# Reviewing a minibinder for a family 25 glycoside hydrolase

The target is a glycoside hydrolase family 25 protein from Bacillales, and the sequence used may be a single domain of it. Its site combines a hydrophobic helical face, a neighbouring strand and the loop that follows that strand.

Target sequence: MQSRSESDVKGIDVSHWEGKIDWEKVKLEGFQFAYVKASESTSTKDPNFSRNVNGAKAAGLLVGAYHFARPDKNKASDEAEHFVSFLTQYPTDLLPVLDLEEPEDPKKISVTALVQWVQSFINVVKGKTGRDVMLYTGS

Starting binder, 68 residues: RRREWEWVRRNGHRVPKLALQLAAGLLGVAEDDVDVVVEDGRAFFYPVGADPDDDDNTVPILFDDDDQ

Structure prediction before any mutation:
Amino acid sequence: MQSRSESDVKGIDVSHWEGKIDWEKVKLEGFQFAYVKASESTSTKDPNFSRNVNGAKAAGLLVGAYHFARPDKNKASDEAEHFVSFLTQYPTDLLPVLDLEEPEDPKKISVTALVQWVQSFINVVKGKTGRDVMLYTGS
Amino acid sequence: RRREWEWVRRNGHRVPKLALQLAAGLLGVAEDDVDVVVEDGRAFFYPVGADPDDDDNTVPILFDDDDQ
Repeated sequence: MQSRSESDVKGIDVSHWEGKIDWEKVKLEGFQFAYVKASESTSTKDPNFSRNVNGAKAAGLLVGAYHFARPDKNKASDEAEHFVSFLTQYPTDLLPVLDLEEPEDPKKISVTALVQWVQSFINVVKGKTGRDVMLYTGS
Repeated sequence: RRREWEWVRRNGHRVPKLALQLAAGLLGVAEDDVDVVVEDGRAFFYPVGADPDDDDNTVPILFDDDDQ
């Protein structure tokens, strides 16, 4: 059953590409949650993660963190451990998100290998934090 | 930048083919044995005949359907 109830909630996604964000303005525009980029690959840190998490929380938004996956380049466990370091240092309100994009070259990873990669990622995050992971297969 | 996404129809809903394939693999079933309910860009995949409200037996995947 589909629902478009009055409980619809508006959120935004941000990373360092948005620069410095006026979180009070974001709140006044009606946004109630934010997903903030924490990490990418095995070693990339979003330089604005801490500021975005703290700013969004201070404005009264619910906050979740996301990780940008590179399953064609790295082991899932290495990427998950990198992401977990942010999750344990900066507690968040919403389920962690794994951001999966179509590989630029679909020959770089098979669907079977991607499934195994994703399962491994989820298992590591669950094992280390107790948290489930939500998948995003955006653009 | 070109997308390699394909879209499929399952139980009257449009979902990315990759999302269906991921869900089937994570559920441990064949793609033909996966059902779905879509709400506001969120796909909840579950085995055909299972309870879609059983959180332990569903795979939620977010997707952006504005690019259709």

At the outset, binder helix 1 lies against target Val111, Leu114, Val115, Val118 and Gln119, while binder strand 5 runs along target Met134 to Thr137. All structures and binding effects described here are computed predictions, not laboratory measurements. Each mutant is a set of binder edits made to the best design so far, called the parent sequence.

## p.Arg3His + p.Lys17Pro + p.Gln21Glu

Binder Arg3, in a loop, rests on target Ser139. In helix 1, Lys17 has no steady partner and Gln21 meets target Val111. The binder bearing these edits is predicted to perform like the parent sequence, which is retained.

His3 loses the contact, but Glu21 still meets target Val111, probably because glutamate and glutamine have nearly the same shape.

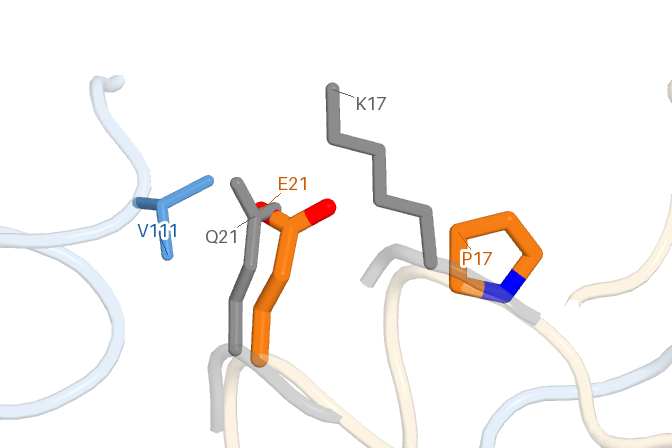
Binder edits p.Gln21Glu and p.Lys17Pro are shown with target Val111, with old side chains gray, new ones orange and the target blue. Dashes in these pictures mark polar contacts in a single prediction; the discussion ignores those that don't recur across predictions.

## p.Glu4Gln + p.Ile61Asp + p.Leu62Ile

Binder Glu4 is a loop residue without a lasting contact. In strand 5, Ile61 packs against target Leu135 and Thr137, while Leu62 hydrogen-bonds to their backbones and touches target Met134 and Tyr136. This mutant's predicted affinity sinks far below that of the parent sequence.

No reliable binding arrangement emerges. A likely cause is Asp61, since burying a charge against leucine costs hydration and offers little packing in return.

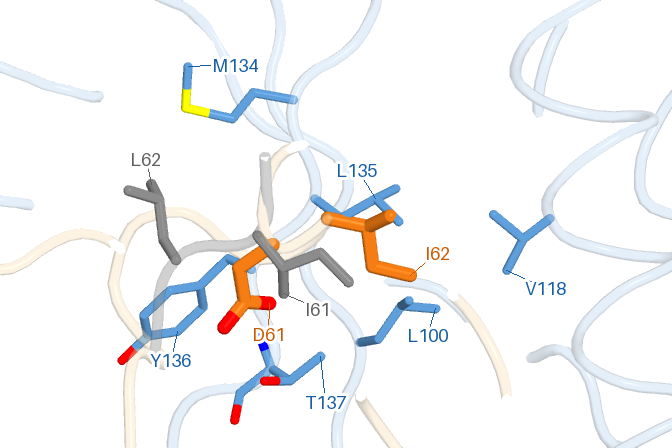
Edits p.Leu62Ile and p.Ile61Asp are overlaid on the parent pose beside target Met134 to Thr137.

## p.Glu4Tyr + p.Gln21Phe + p.Leu26Val

Besides the free Glu4, this mutant alters two binder helix residues: Gln21, on target Val111, and Leu26, on target Val118 and Gln119. Modelled binding to the target is much lower.

The binder cannot be placed with confidence. Valine is shorter than leucine and less suited to a helix, which may weaken the packing, although either new aromatic ring could contribute.

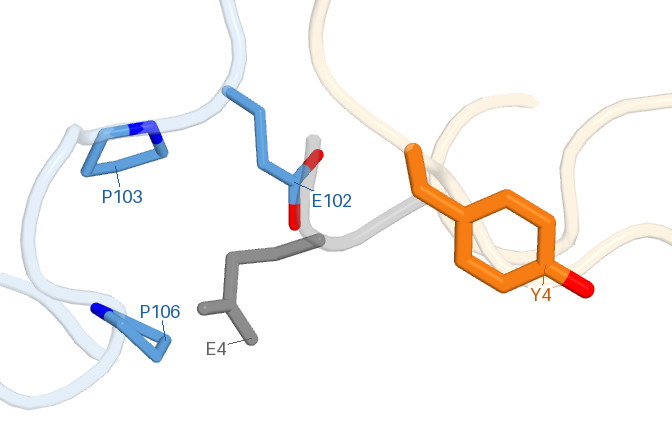
Edit p.Glu4Tyr is laid onto the parent pose near target Glu102, Pro103 and Pro106.

## p.Ala19Arg + p.Leu26Tyr + p.Glu39Lys

In binder helix 1, Ala19 grazes target Thr137 and Leu26 sits on the target helix. Glu39, in strand 3, has no steady partner. The binder bearing these edits is predicted to underperform the parent sequence by a wide margin.

With the complex unresolved, the cause is uncertain. Tyrosine may be too bulky for the leucine's space, or arginine may crowd the interface.

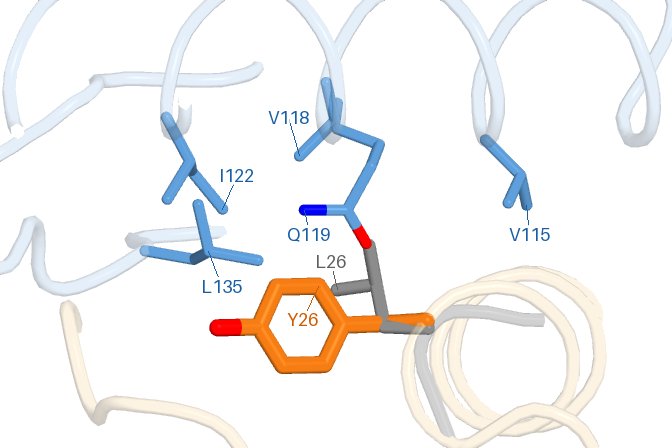
Edit p.Leu26Tyr is superimposed on the parent pose among target Val115, Val118, Gln119 and Ile122.

## p.Arg1Lys + p.Trp5Tyr + p.Gln21Met

In the binder's opening loop, Arg1 brushes target Ser139, and Trp5 spans target Glu102 and Thr137 to Ser139. Binder Gln21 lies on target Val111. The mutant's affinity is expected to fall below that of the parent sequence.

Tyr5 reaches only target Glu102, Lys1 comes free, and Met21 keeps target Val111. Binder Leu18 also leaves target Leu114, so the loss may involve the helix as well as the loop.

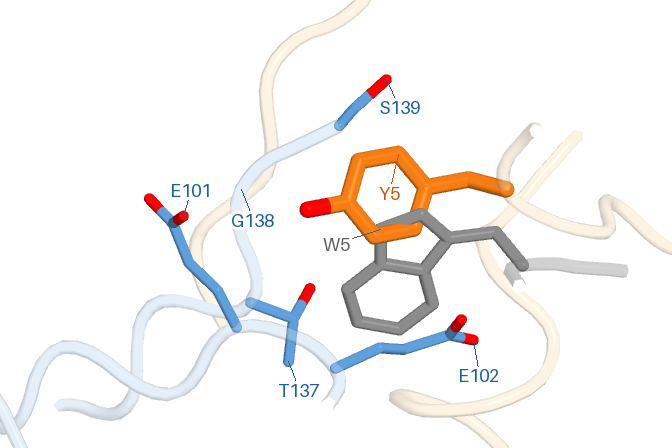
Edit p.Trp5Tyr appears with target Glu102 and Thr137 to Ser139.

## p.Leu18Pro + p.Phe63Pro

Binder Leu18, in helix 1, packs against target Leu114, and Phe63, in strand 5, lightly touches target Tyr136 and Thr137. For this pair, computed binding is far lower.

No dependable pose is found. Proline lacks a backbone amide hydrogen and restricts the chain's shape, so it could distort either binding element.

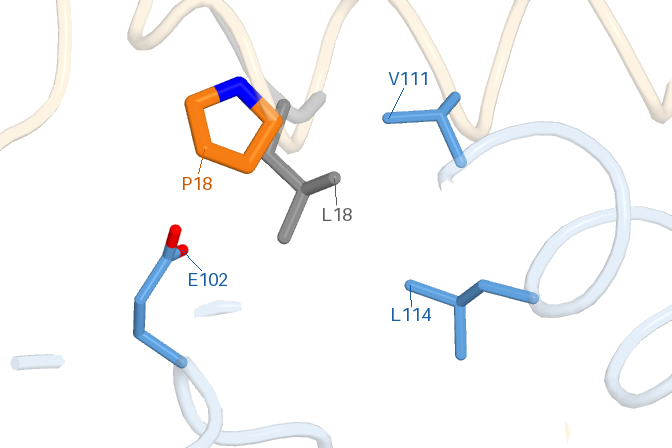
Edit p.Leu18Pro is placed on the parent pose with target Glu102, Val111 and Leu114.

## p.Asp40Tyr + p.Asp64Trp

Both aspartates occupy binder loops, where Asp40 skims target Arg4 and Asp8, and Asp64 rests on target Gly138. The binder bearing both aromatics is predicted to underperform the parent sequence.

Tyr40 only brushes target Asp8, while Trp64 trades target Gly138 for Tyr136 and Ser139. The large ring may hinder a close approach to the glycine's backbone.

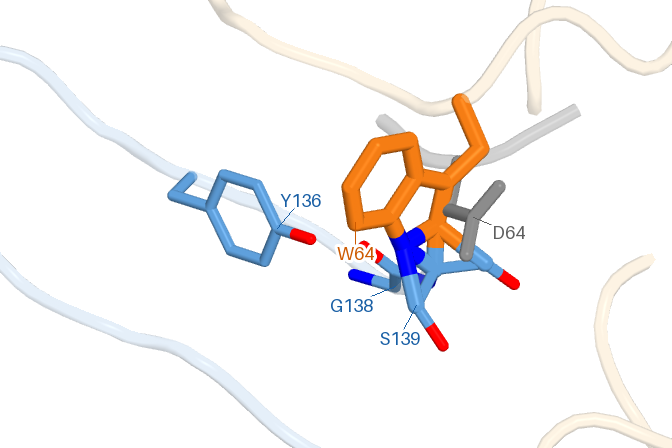
Edit p.Asp64Trp is shown beside target Tyr136, Gly138 and Ser139.

## p.Arg3His + p.Glu4Gln + p.Leu62Ile

Binder Arg3 touches target Ser139, Glu4 is free, and Leu62 pairs with the target strand. This mutant's predicted affinity stays about level with that of the parent sequence, which remains the starting design.

His3 loses its contact, but Ile62 keeps the packing and the backbone pairing with target Leu135 and Thr137, as suits a strand-friendly residue. Because Gln4 and Ile62 are tolerated here, Asp61 is the probable cause of the earlier large drop.

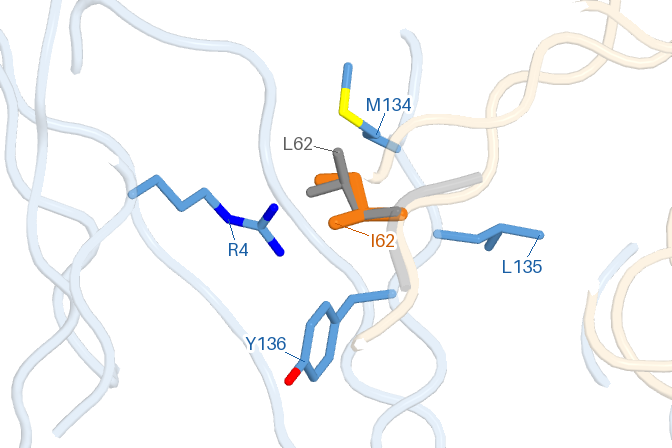
Edit p.Leu62Ile is drawn with target Arg4, Met134, Leu135 and Tyr136.

## p.Gln21Tyr + p.Glu39Gln + p.Ile61Lys

Binder Gln21 meets target Val111, Glu39 has no regular contact, and Ile61 lies against target Leu135 and Thr137. With these edits, modelled binding is much lower.

The mutant has no trustworthy placement. Charges of both signs at position 61 now accompany large losses, suggesting a need for a hydrophobic side chain. An aromatic at position 21 has also appeared in two large losses and may share the blame.

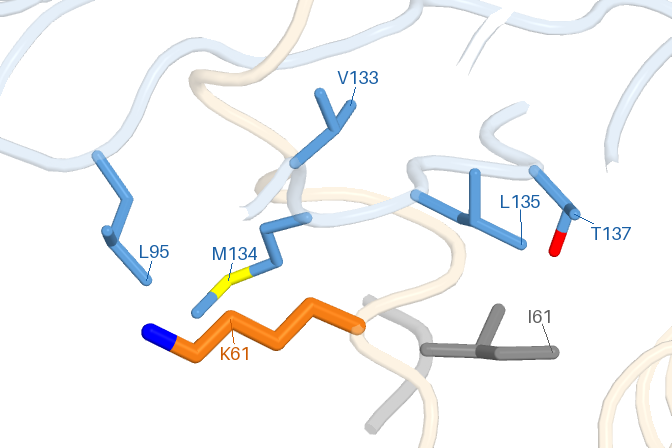
Edit p.Ile61Lys is overlaid on the parent pose near target Leu95, Met134, Leu135 and Thr137.

## p.Arg1Gln + p.Asp40Asn + p.Leu62Ala

Binder Arg1 grazes target Ser139, and Asp40 grazes target Arg4 and Asp8. Binder Leu62 covers target Met134 and Tyr136 alongside its backbone pairing. The binder bearing these edits is predicted to outperform the parent sequence and replaces it.

Ala62 retains the pairing and touches target Tyr136. Gln1 now brushes target Glu104, and Asn40 brushes target Glu6 and Ser7. Position 62 seems to work mainly through its backbone, but the contacts do not explain the gain.

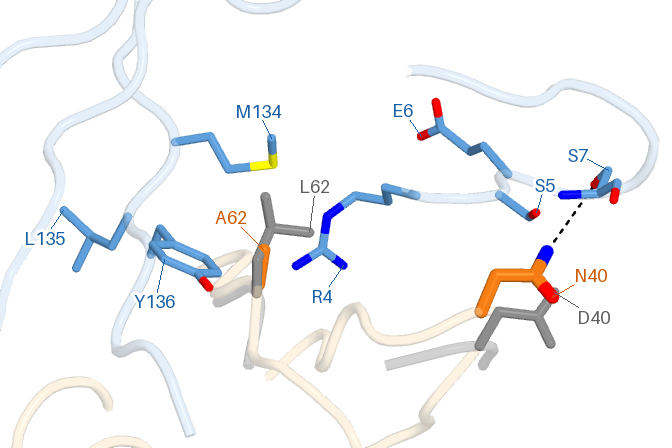
Edits p.Leu62Ala and p.Asp40Asn appear with target Arg4 to Ser7 and Met134 to Tyr136.

## p.Arg3Asp + p.Trp5Asn + p.Tyr46Trp

In the new parent sequence, Arg3 just reaches target Glu104, while Trp5 lies on target Thr137 and Ser139 and hydrogen-bonds to the latter's backbone. Tyr46, in binder strand 4, has no steady target contact. The mutant's computed affinity rises above the parent's, so these edits are carried forward.

The pose shifts, Asn5 only skims target Ser139, and neither Asp3 nor Trp46 holds a contact. A ring at position 5 is evidently dispensable. The binder may seat better, though no single edit can be credited.

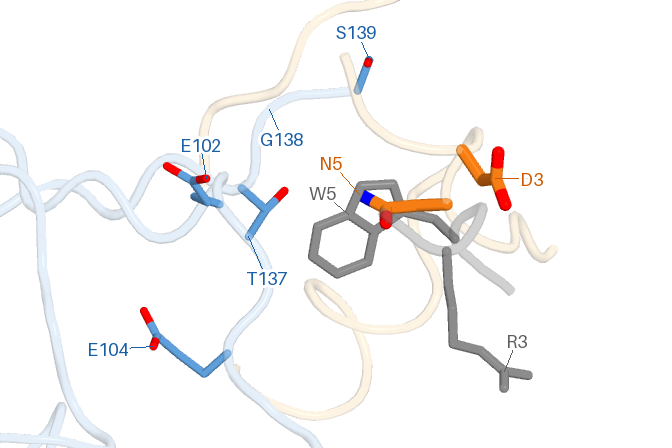
Edits p.Trp5Asn and p.Arg3Asp are shown with target Glu102, Glu104 and Thr137 to Ser139.

## p.Glu4Gly + p.Leu18Phe + p.Asp64Gln

Binder Glu4 is free, and Leu18 lightly touches target Leu114 and Thr137. Binder Asp64 now nestles against target Tyr136, Gly138 and Ser139, hydrogen-bonding to the tyrosine and pairing backbones with the glycine. For this mutant, predicted binding is lower.

In a shifted pose, Gly4 grazes target Glu102 and Phe18 presses on target Glu102, Leu114 and Thr137, while binder Leu22 loses target Leu114. Gln64 keeps only the bond to the tyrosine. The ring's added packing may come at the expense of more useful contacts.

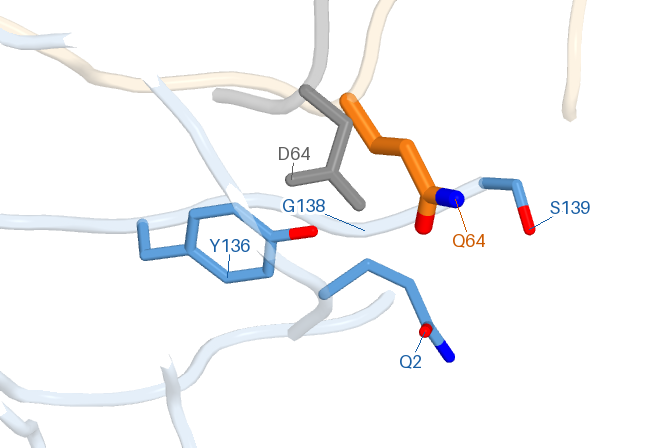
Edit p.Asp64Gln is drawn beside target Gln2, Tyr136, Gly138 and Ser139.

## p.Pro16Arg + p.Leu18Ser + p.Pro60Val

These binder residues all make light contacts: Pro16 in strand 2 with target Thr137, Leu18 with target Leu114 and Thr137, and Pro60 in strand 5 with target Met134 and Leu135. The binder bearing the edits is expected to underperform the parent sequence.

The pose moves, and Arg16 hydrogen-bonds to the backbone of target Ser139. Val60 stays marginal, and Ser18 loses contact. Removing a hydrophobic side chain beside target Leu114 plausibly hurts, as might losing the rigidity of Pro16.

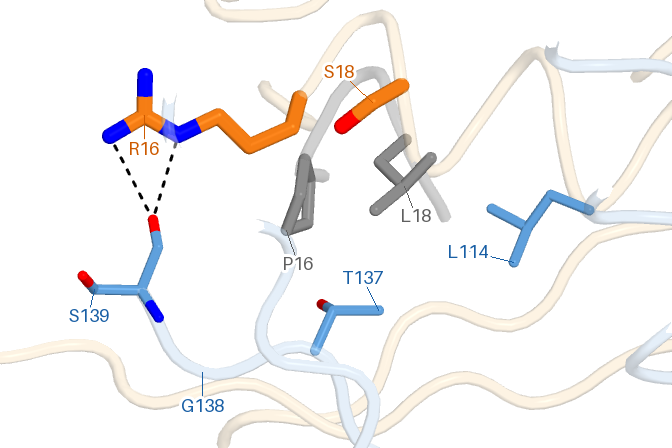
Edits p.Pro16Arg and p.Leu18Ser appear with target Leu114 and Thr137 to Ser139.

## p.Arg2Lys + p.Asn40His + p.Asp64His

Among the binder's loops, Arg2 rests on target Pro103, Asn40 hydrogen-bonds to the backbone of target Val9, and Asp64 holds target Tyr136, Gly138 and Ser139. The mutant's modelled affinity stays roughly level, and the parent sequence is kept.

Lys2 comes free, while His40 lies on target Glu6 and Ser7 and bonds to the serine's backbone. His64 loses target Tyr136 but keeps the backbone bond to target Gly138, which may be the more important link.

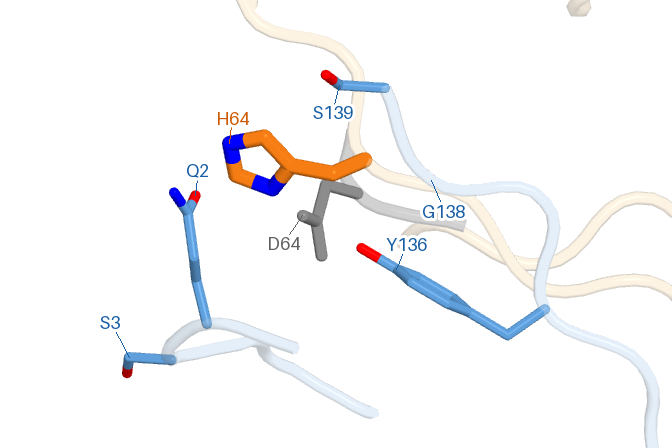
Edit p.Asp64His is shown with target Gln2, Ser3, Tyr136, Gly138 and Ser139.

## p.Leu27Arg + p.Pro60Leu

Binder Leu27, in helix 1, has no lasting target contact, and Pro60 only skims target Met134 and Leu135. For this pair, predicted binding is higher, and the mutant becomes the parent sequence.

Leu60 packs against target Met134 and forms a backbone hydrogen bond with target Leu135. Replacing proline frees an amide hydrogen, which probably extends the strand pairing. Arg27 makes no steady contact, though its effect is not separated. Binder Asn5 also gains a bond to the backbone of target Ser139, while binder Asp55 approaches the like-charged target Asp132.

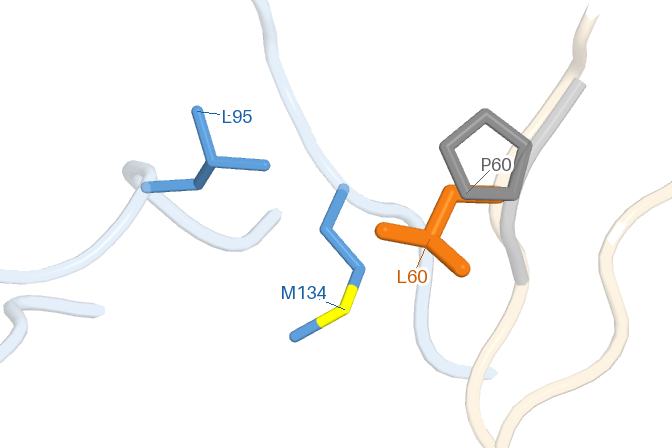
Edit p.Pro60Leu is drawn next to target Leu95 and Met134.

## p.Trp7Gln + p.Asp64Trp + p.Asp66Leu

Binder Trp7, in strand 1, brushes target Ser139. In the binder's tail, Asp64 bonds to target Tyr136 and Gly138, and Asp66 is free. The binder bearing these edits is predicted to underperform the parent sequence.

Gln7 loses contact and Trp64 merely grazes target Tyr136. Leu66 reaches target Phe33, and binder Phe63 gains a backbone bond to target Ser139, but these gains apparently cannot offset the bonds lost at position 64.

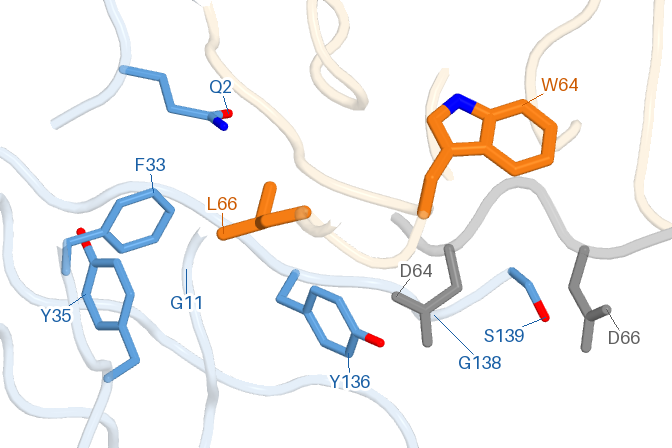
Edits p.Asp64Trp and p.Asp66Leu appear with target Phe33, Tyr136, Gly138 and Ser139.

## The final design and what the target favors

The best design carries p.Arg1Gln + p.Arg3Asp + p.Trp5Asn + p.Leu27Arg + p.Asp40Asn + p.Tyr46Trp + p.Pro60Leu + p.Leu62Ala. It is predicted to bind far better than the starting design, with a confidently modelled interface.

Final binder: QRDENEWVRRNGHRVPKLALQLAAGLRGVAEDDVDVVVENGRAFFWPVGADPDDDDNTVLIAFDDDDQ

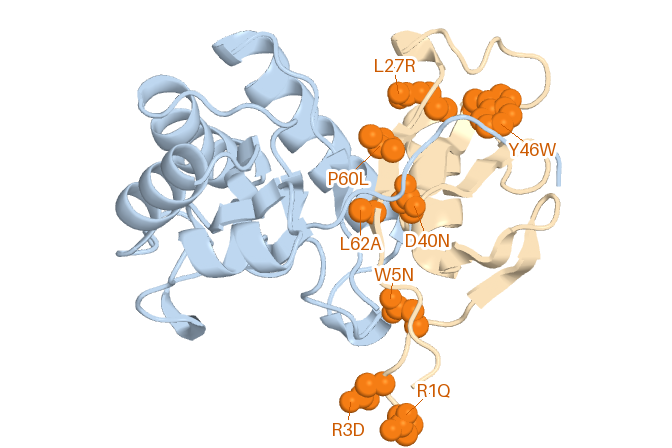
The whole final complex is shown with the target pale blue, the binder pale orange and side chains that differ from the start as orange spheres.

The predictions favor a binder strand paired with the backbone of target Leu135 and Thr137. Leucine at binder position 60 offers both a free amide and packing against target Met134. Position 61 appears to need a hydrophobic residue such as isoleucine, while alanine suffices at 62. At 64, aspartate engages target Tyr136 and Gly138, and histidine seems tolerable.

On the target helix, the predictions favor keeping binder leucines 18, 22 and 26 against the patch from target Leu114 to Ile122, with glutamine or glutamate at 21 beside target Val111. A small polar asparagine at binder position 5 is enough to reach target Ser139.

Because edits come in groups, the warnings are inferences. The predictions argue against charge at binder position 61, proline at 18, 60 or 63, aromatics at 21, valine or tyrosine at 26, phenylalanine or serine at 18, and tryptophan or glutamine at 64.